Designing a minibinder against a Bendigovirus minor tail protein

A tryptophan sits on a strand of today's target, with a histidine and a tyrosine for neighbours and an aspartate-rich loop close by. The target is the minor tail protein of an unclassified Bendigovirus, or possibly one domain of it, and our binder was a miniprotein of 94 residues. Every structure and every binding effect you will hear about was predicted by computer, and none was measured.

Here is the target: MTTTIRDAHAIRTALMNAYKPEINALKEALSARQAEGTEWTVTLELVAHGPAHSGVWDSHIQAKADNGEYIWFGNTMDGDLATSASDETGWIAAWYADDGECQLFTDPGSAYDTITKALDALV

And here is the starting binder: MEEFNRKYAVEIPVGDKVFVIRVGDIEGGIEQIKKFSKEEKKELKRKLLRLLYELRQNPNIPEFEDVTDPELRRELVRVLKRDIIKLIQYLMRQ

That tryptophan is the target's Trp72. The binder faced it with helix 3, while helix 4 ran from the target's Val56, past Asp78, to Phe105 and Pro108. A script chose the replacements, and each candidate was compared with the parent sequence, meaning the best design up to that point.

Candidate 1. By the model's reckoning, the E71Y variant was a stronger binder than the parent sequence. The binder's Glu71, in helix 4, had rested against the target's Val56, and tyrosine did the same. An aromatic ring is a plausible partner for valine, but the contacts did not change and leave the gain unexplained. E71Y was carried forward.

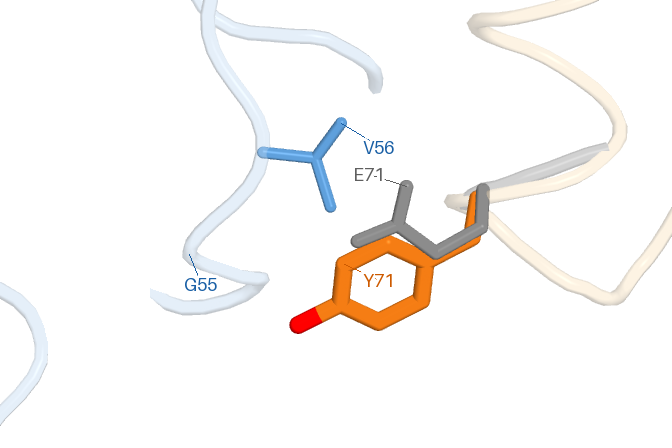
E71Y beside the target's Gly55 and Val56, with the old side chain in gray, the new one in orange and target residues in blue. Each close-up shows one of several predicted models, with close polar atoms joined by dashes; the description keeps to bonds found in a majority of the models.

Candidate 2. Our model suggested that R56Q severely hindered recognition of the target. The binder's Arg56, in helix 3, had lain against the target's His60, Trp72 and Gly79, with a hydrogen bond to the Gly79 backbone and a salt bridge to Asp80. Glutamine kept Trp72 and the hydrogen bond but lost His60 and the salt bridge, so a poorer fit against this part of the strands may have contributed. The parent sequence stayed.

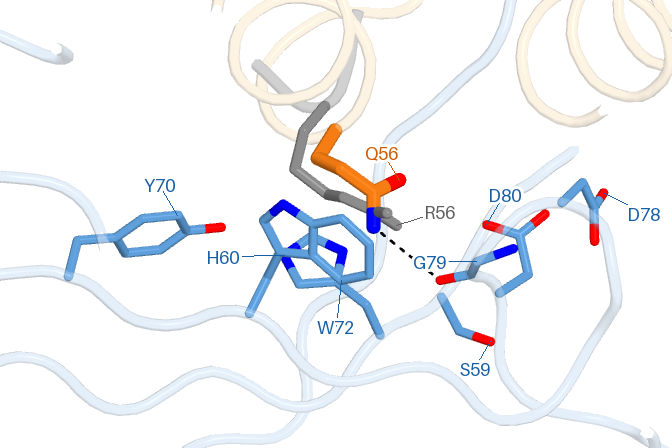
R56Q among the target's His60, Trp72, Gly79 and Asp80.

Candidate 3. The M92K variant was predicted to lose a great deal of affinity. The binder's Met92, late in helix 4, had nestled against the target's Phe105 and Pro108. Lysine exchanged that for a hydrogen bond to the Phe105 backbone, while the binder's Arg56 gained one to the backbone of the target's Asp78. I infer that these bonds were poor compensation for uncovering two nonpolar rings. We kept methionine.

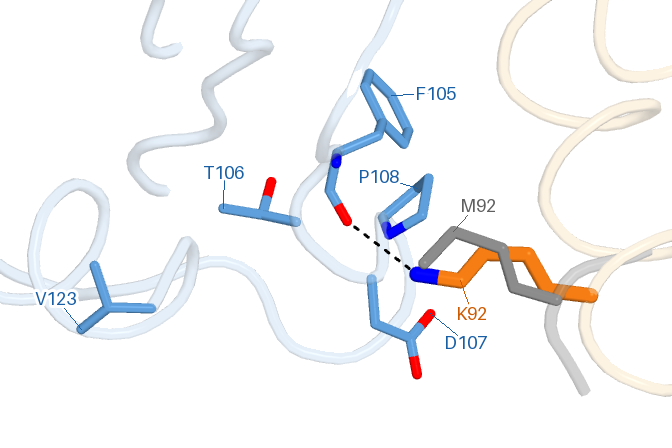
M92K near the target's Phe105 and Pro108.

Candidate 4. For R78N, the computed verdict was destabilizing for binding. The binder's Arg78, in helix 4, had formed a salt bridge with the target's Asp78, which happens to share its number. Asparagine still touched that aspartate but had no charge to pair with it, a likely reason for the setback. Elsewhere the binder's Asn60 let go of the target's His49, and new contacts from the binder's Arg56 and Arg74 apparently did not make up the difference. The replacement was dropped.

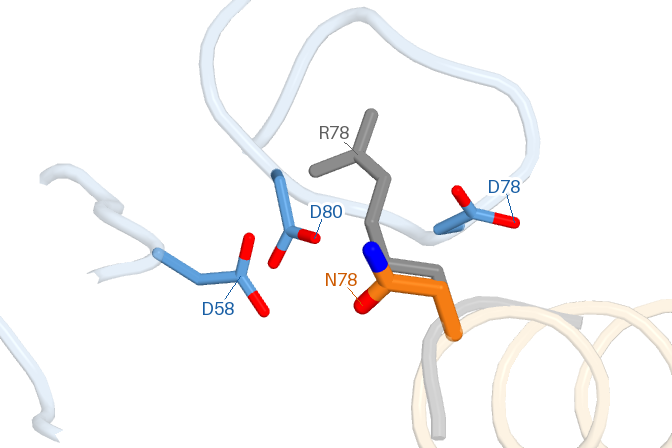
R78N facing the target's Asp58, Asp78 and Asp80.

Candidate 5. Given R74Q, the model expected greatly diminished binding. The binder's Arg74, in helix 4, had stretched along the target's His49, Val56 and Trp57, bonding to the Trp57 backbone and forming a salt bridge with Asp58. Glutamine kept much of this, but no longer leaned on Trp57 and offered Asp58 a neutral hydrogen bond. The binder's Arg78 took up a salt bridge to Asp58, and its Met92 slid from the target's Pro108 to Asp107. The penalty may therefore have reflected this wider rearrangement as much as the local change. Arginine stayed.

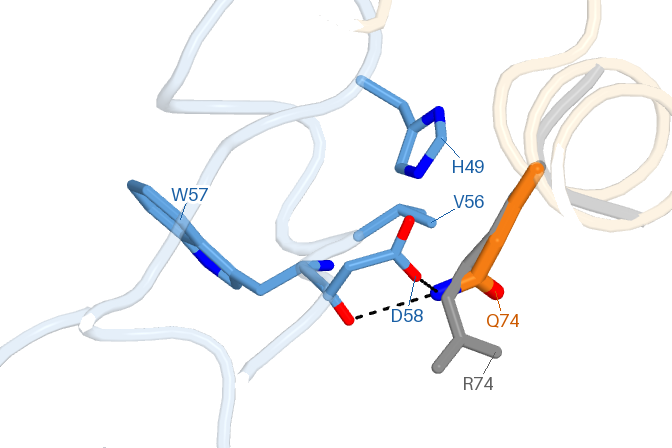
R74Q alongside the target's His49, Val56, Trp57 and Asp58.

Candidate 6. By the model's reckoning, I85A made a much weaker binder than the parent sequence. The binder's Ile85, in helix 4, had filled the space against the target's Asp78 and Ile92, whereas alanine merely grazed Pro108. Over in helix 3, the binder's Arg46 lost its salt bridge to the target's Glu101, and its Leu49 lost hold of Tyr96 and Cys102. The bulk of isoleucine probably helped seat both helices, so we retained it.

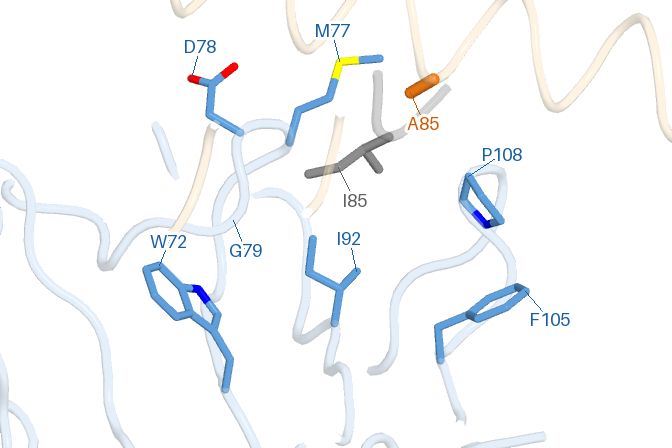
I85A amid the target's Asp78, Ile92 and Pro108.

Candidate 7. Our model suggested that R56L badly impaired recognition. Of the target residues that arginine had reached, leucine kept only Trp72, giving up His60, Gly79 and Asp80. The binder's Ile85 also parted from the target's Ile92. A nonpolar contact with the tryptophan alone seemed insufficient, and the parent sequence stood.

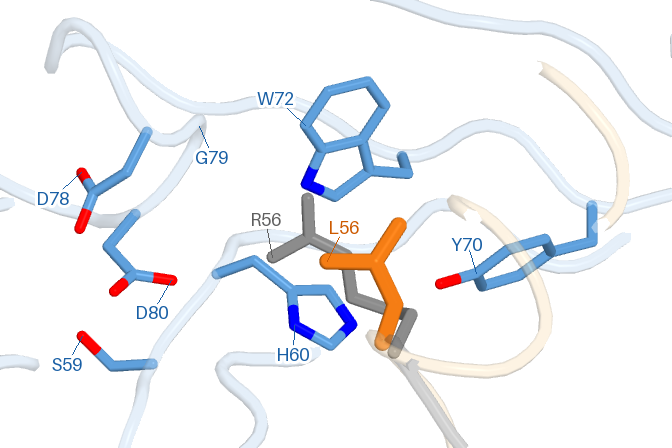
R56L with the target's His60, Trp72, Gly79 and Asp80.

Candidate 8. The R56Y variant was also predicted to lose much of its affinity. Tyrosine lay against the target's Trp72, Asp78, Gly79 and Ile92, but left His60 and Asp80, and the whole binder shifted. Its Leu49 and Tyr53 found new partners, while its links from Arg46 to the target's Glu101 and from Leu49 to Tyr96 and Cys102 disappeared. Perhaps the rigid ring could be housed only by moving helix 3 out of place. It was not carried forward.

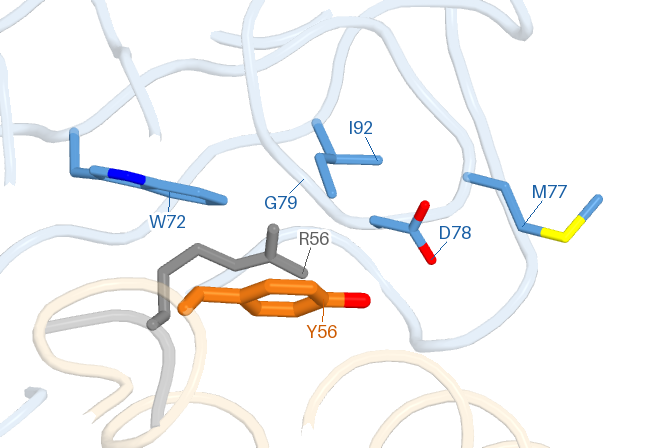
R56Y near the target's Trp72, Asp78, Gly79 and Ile92, with the old binder laid onto the new pose.

Candidate 9. For L49A, the computed verdict was stabilizing for binding. The binder's Leu49, in helix 3, had touched the target's Cys102 and Phe105 and used its backbone to hydrogen-bond to Tyr96. Alanine gave up Phe105 but kept the rest, and the binder's Arg56 gained a hydrogen bond to the backbone of the target's Asp78. The smaller side chain, which also favors helices, may have let helix 3 settle more comfortably. The parent sequence now became E71Y+L49A.

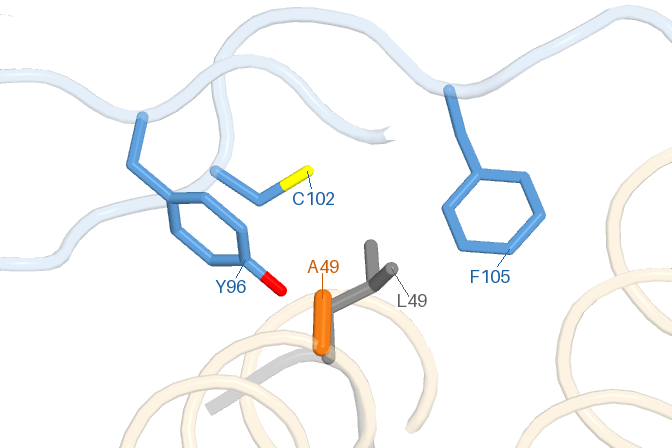
L49A next to the target's Tyr96, Cys102 and Phe105.

Candidate 10. Given Q57W, the model expected far poorer binding. The binder's Gln57, in helix 3, had hydrogen-bonded to the target's Tyr70. With tryptophan, the binder could not be placed reliably, so there were no new contacts to interpret. My guess is that the large ring found too little room along those strands. Glutamine remained.

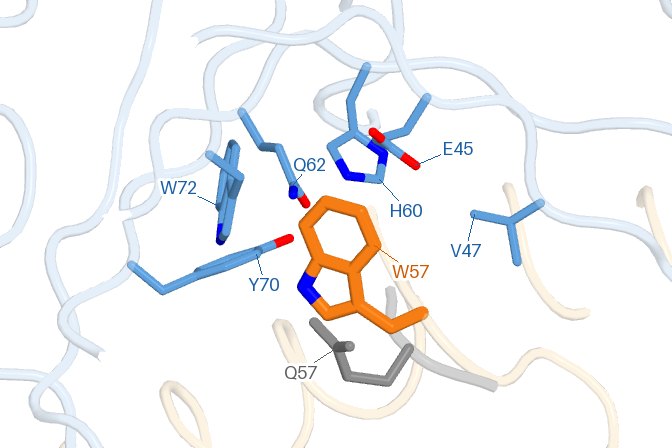
Q57W near the target's Val47, His60, Tyr70 and Trp72, with the variant laid onto the earlier design's pose.

Candidate 11. By the model's reckoning, the R50P variant was a far weaker binder than the parent sequence. The binder's Arg50, in helix 3, had met a target loop, bonding to the Asp99 backbone, touching Gly100 and pairing with Glu101. The proline variant yielded no trustworthy arrangement of the complex. Proline lacks the amide hydrogen that a helix needs, so a distorted helix is a reasonable inference. We set it aside.

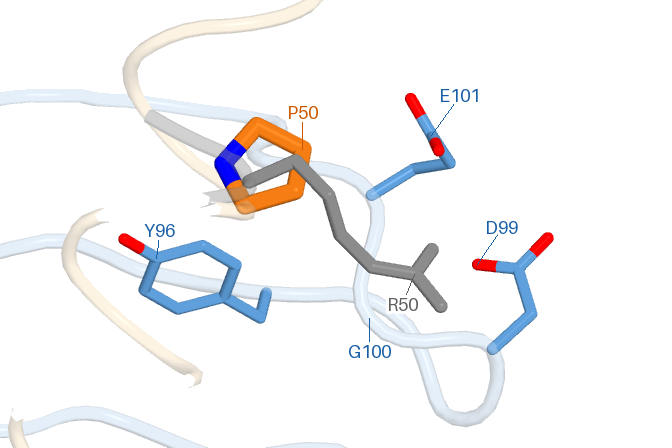
R50P by the target's Asp99, Gly100 and Glu101, with the variant laid onto the earlier design's pose.

Candidate 12. Our model suggested that R50A had little effect on recognition. Alanine gave up the arginine's contacts with the target's Asp99, Gly100 and Glu101 and made no lasting ones of its own. This makes a useful comparison with proline: both removed the same interactions, so the earlier damage more likely came from the backbone. With nothing gained, the parent sequence stayed.

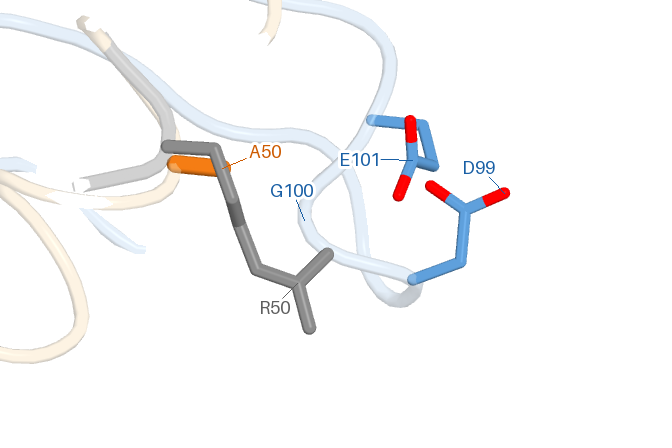
R50A opposite the target's Asp99, Gly100 and Glu101.

Candidate 13. The Y71Q variant was predicted to keep roughly the same affinity. Glutamine rested on the target's Val56 just as the binder's tyrosine had, suggesting that this contact did not need an aromatic ring. Tyrosine stayed in the parent sequence.

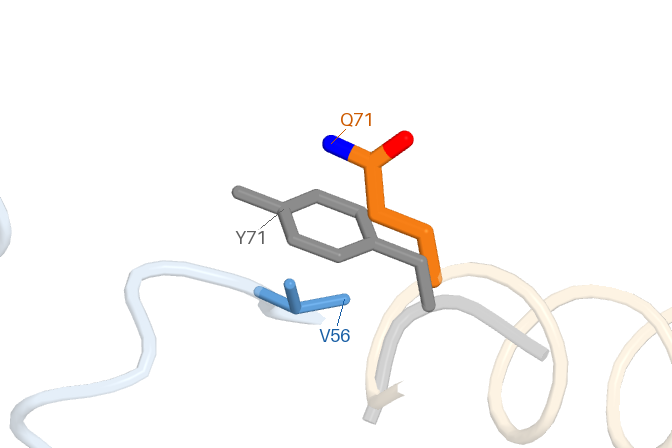
Y71Q against the target's Val56.

Candidate 14. For R74Q, now tried with Ala49 in the binder, the computed verdict was about neutral for binding. Glutamine again touched the target's His49 and Val56 and hydrogen-bonded to Asp58 and the Trp57 backbone. This time the binder's Arg78 gained salt bridges to both Asp58 and Asp80, and its Met92 stayed on the target's Pro108. Those differences might explain why a replacement so costly in candidate 5 was tolerated here. We still kept Arg74.

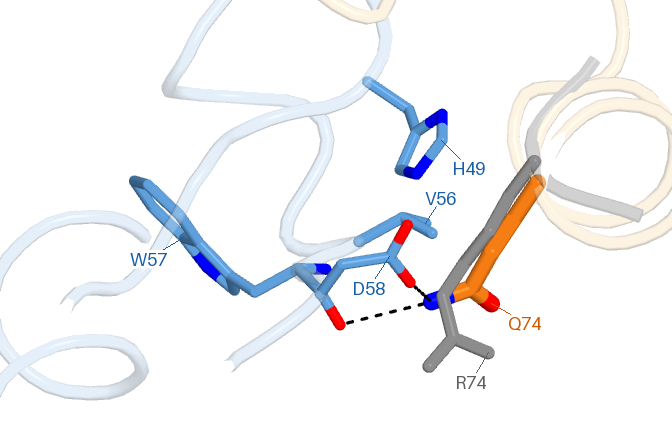
R74Q on the later parent sequence, with the target's His49, Val56, Trp57 and Asp58.

Candidate 15. Given R93I, the model expected essentially unaltered binding. The binder's Arg93, at the end of helix 4, had touched the target's Pro108 and hydrogen-bonded to its backbone. Isoleucine only brushed the proline. A bond at the tip of a helix, probably competing with water, may have been worth little. The parent sequence was unchanged.

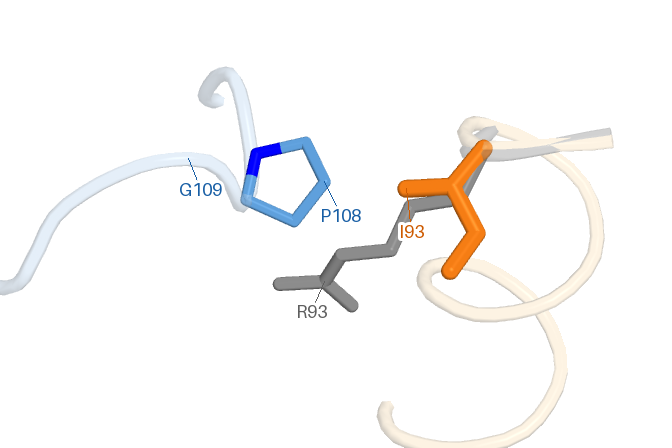
R93I near the target's Pro108 and Gly109.

Candidate 16. By the model's reckoning, Y71E gave about as good a binder as the parent sequence. This restored the binder's original glutamate, which again touched the target's Val56. The advantage predicted for tyrosine in candidate 1 was thus not evident once Ala49 was present, and the contacts do not tell us why. Tyrosine was retained.

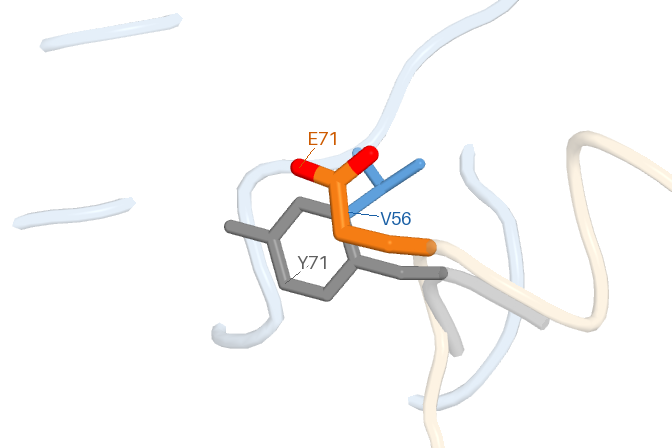
Y71E beside the target's Val56.

Candidate 17. Our model suggested that Y53D left recognition much as it was. The binder's Tyr53, in helix 3, had lain against the target's Tyr70, Tyr96 and Gly100. Aspartate lost Gly100 but still touched both tyrosines and added a hydrogen bond to Tyr70, which may have offset the missing ring. The replacement was not adopted.

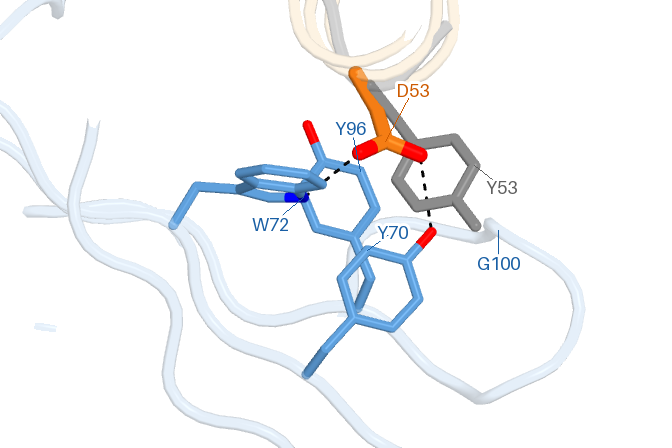
Y53D among the target's Tyr70, Tyr96 and Gly100.

Candidate 18. The R56I variant was predicted to hold on to about the same affinity. Isoleucine lost the salt bridge to the target's Asp80 and the backbone bonds to Asp78 and Gly79, yet stayed against both His60 and Trp72. The binder's Leu52 also gained contact with the target's Phe105, and its Gln57 settled against Tyr70. Glutamine, leucine and tyrosine had all lost His60, so covering that histidine may have mattered more than charge. They were tried before L49A, however, so the comparison is imperfect. Arginine stayed.

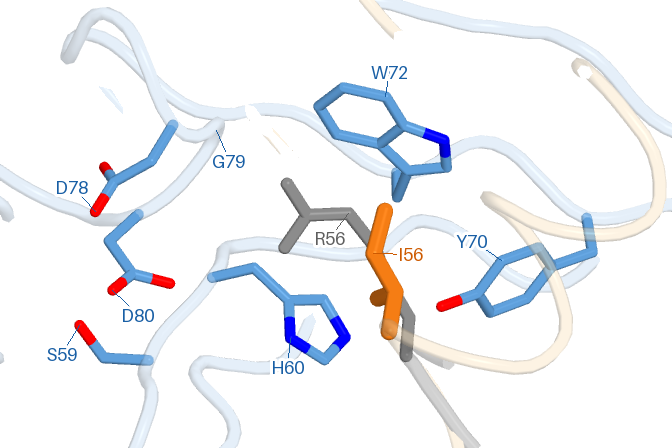
R56I among the target's His60, Trp72, Gly79 and Asp80.

The best design overall was therefore E71Y+L49A, with a confidently modelled interface and predicted binding far better than that of the starting binder.

Here is its sequence: MEEFNRKYAVEIPVGDKVFVIRVGDIEGGIEQIKKFSKEEKKELKRKLARLLYELRQNPNIPEFEDVTDPYLRRELVRVLKRDIIKLIQYLMRQ

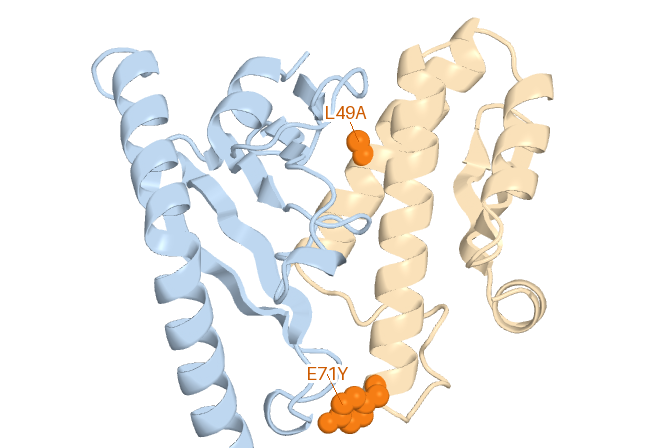
The whole final complex, with the target in pale blue, the binder in pale orange and the side chains that differ from the start as orange spheres.

So what does this target want from a binder? In helix 4, the predictions favored nonpolar bulk: isoleucine at binder position 85, against the target's Asp78, and methionine at 92, over Phe105 and Pro108. They also favored arginine at binder position 78, facing the target's aspartates. Arginine was the safer choice at 74, since glutamine there was tolerated in only one of two settings.

In helix 3, they favored a small residue at binder position 49, the slim, polar glutamine at 57, and a side chain at 56 that covers both His60 and Trp72 of the target, as arginine and isoleucine did. Binder positions 50, 53, 71 and 93 looked more forgiving on the final parent sequence. The choices the predictions argued against were proline at 50, tryptophan at 57, asparagine at 78, alanine at 85, lysine at 92, and glutamine, leucine or tyrosine at 56.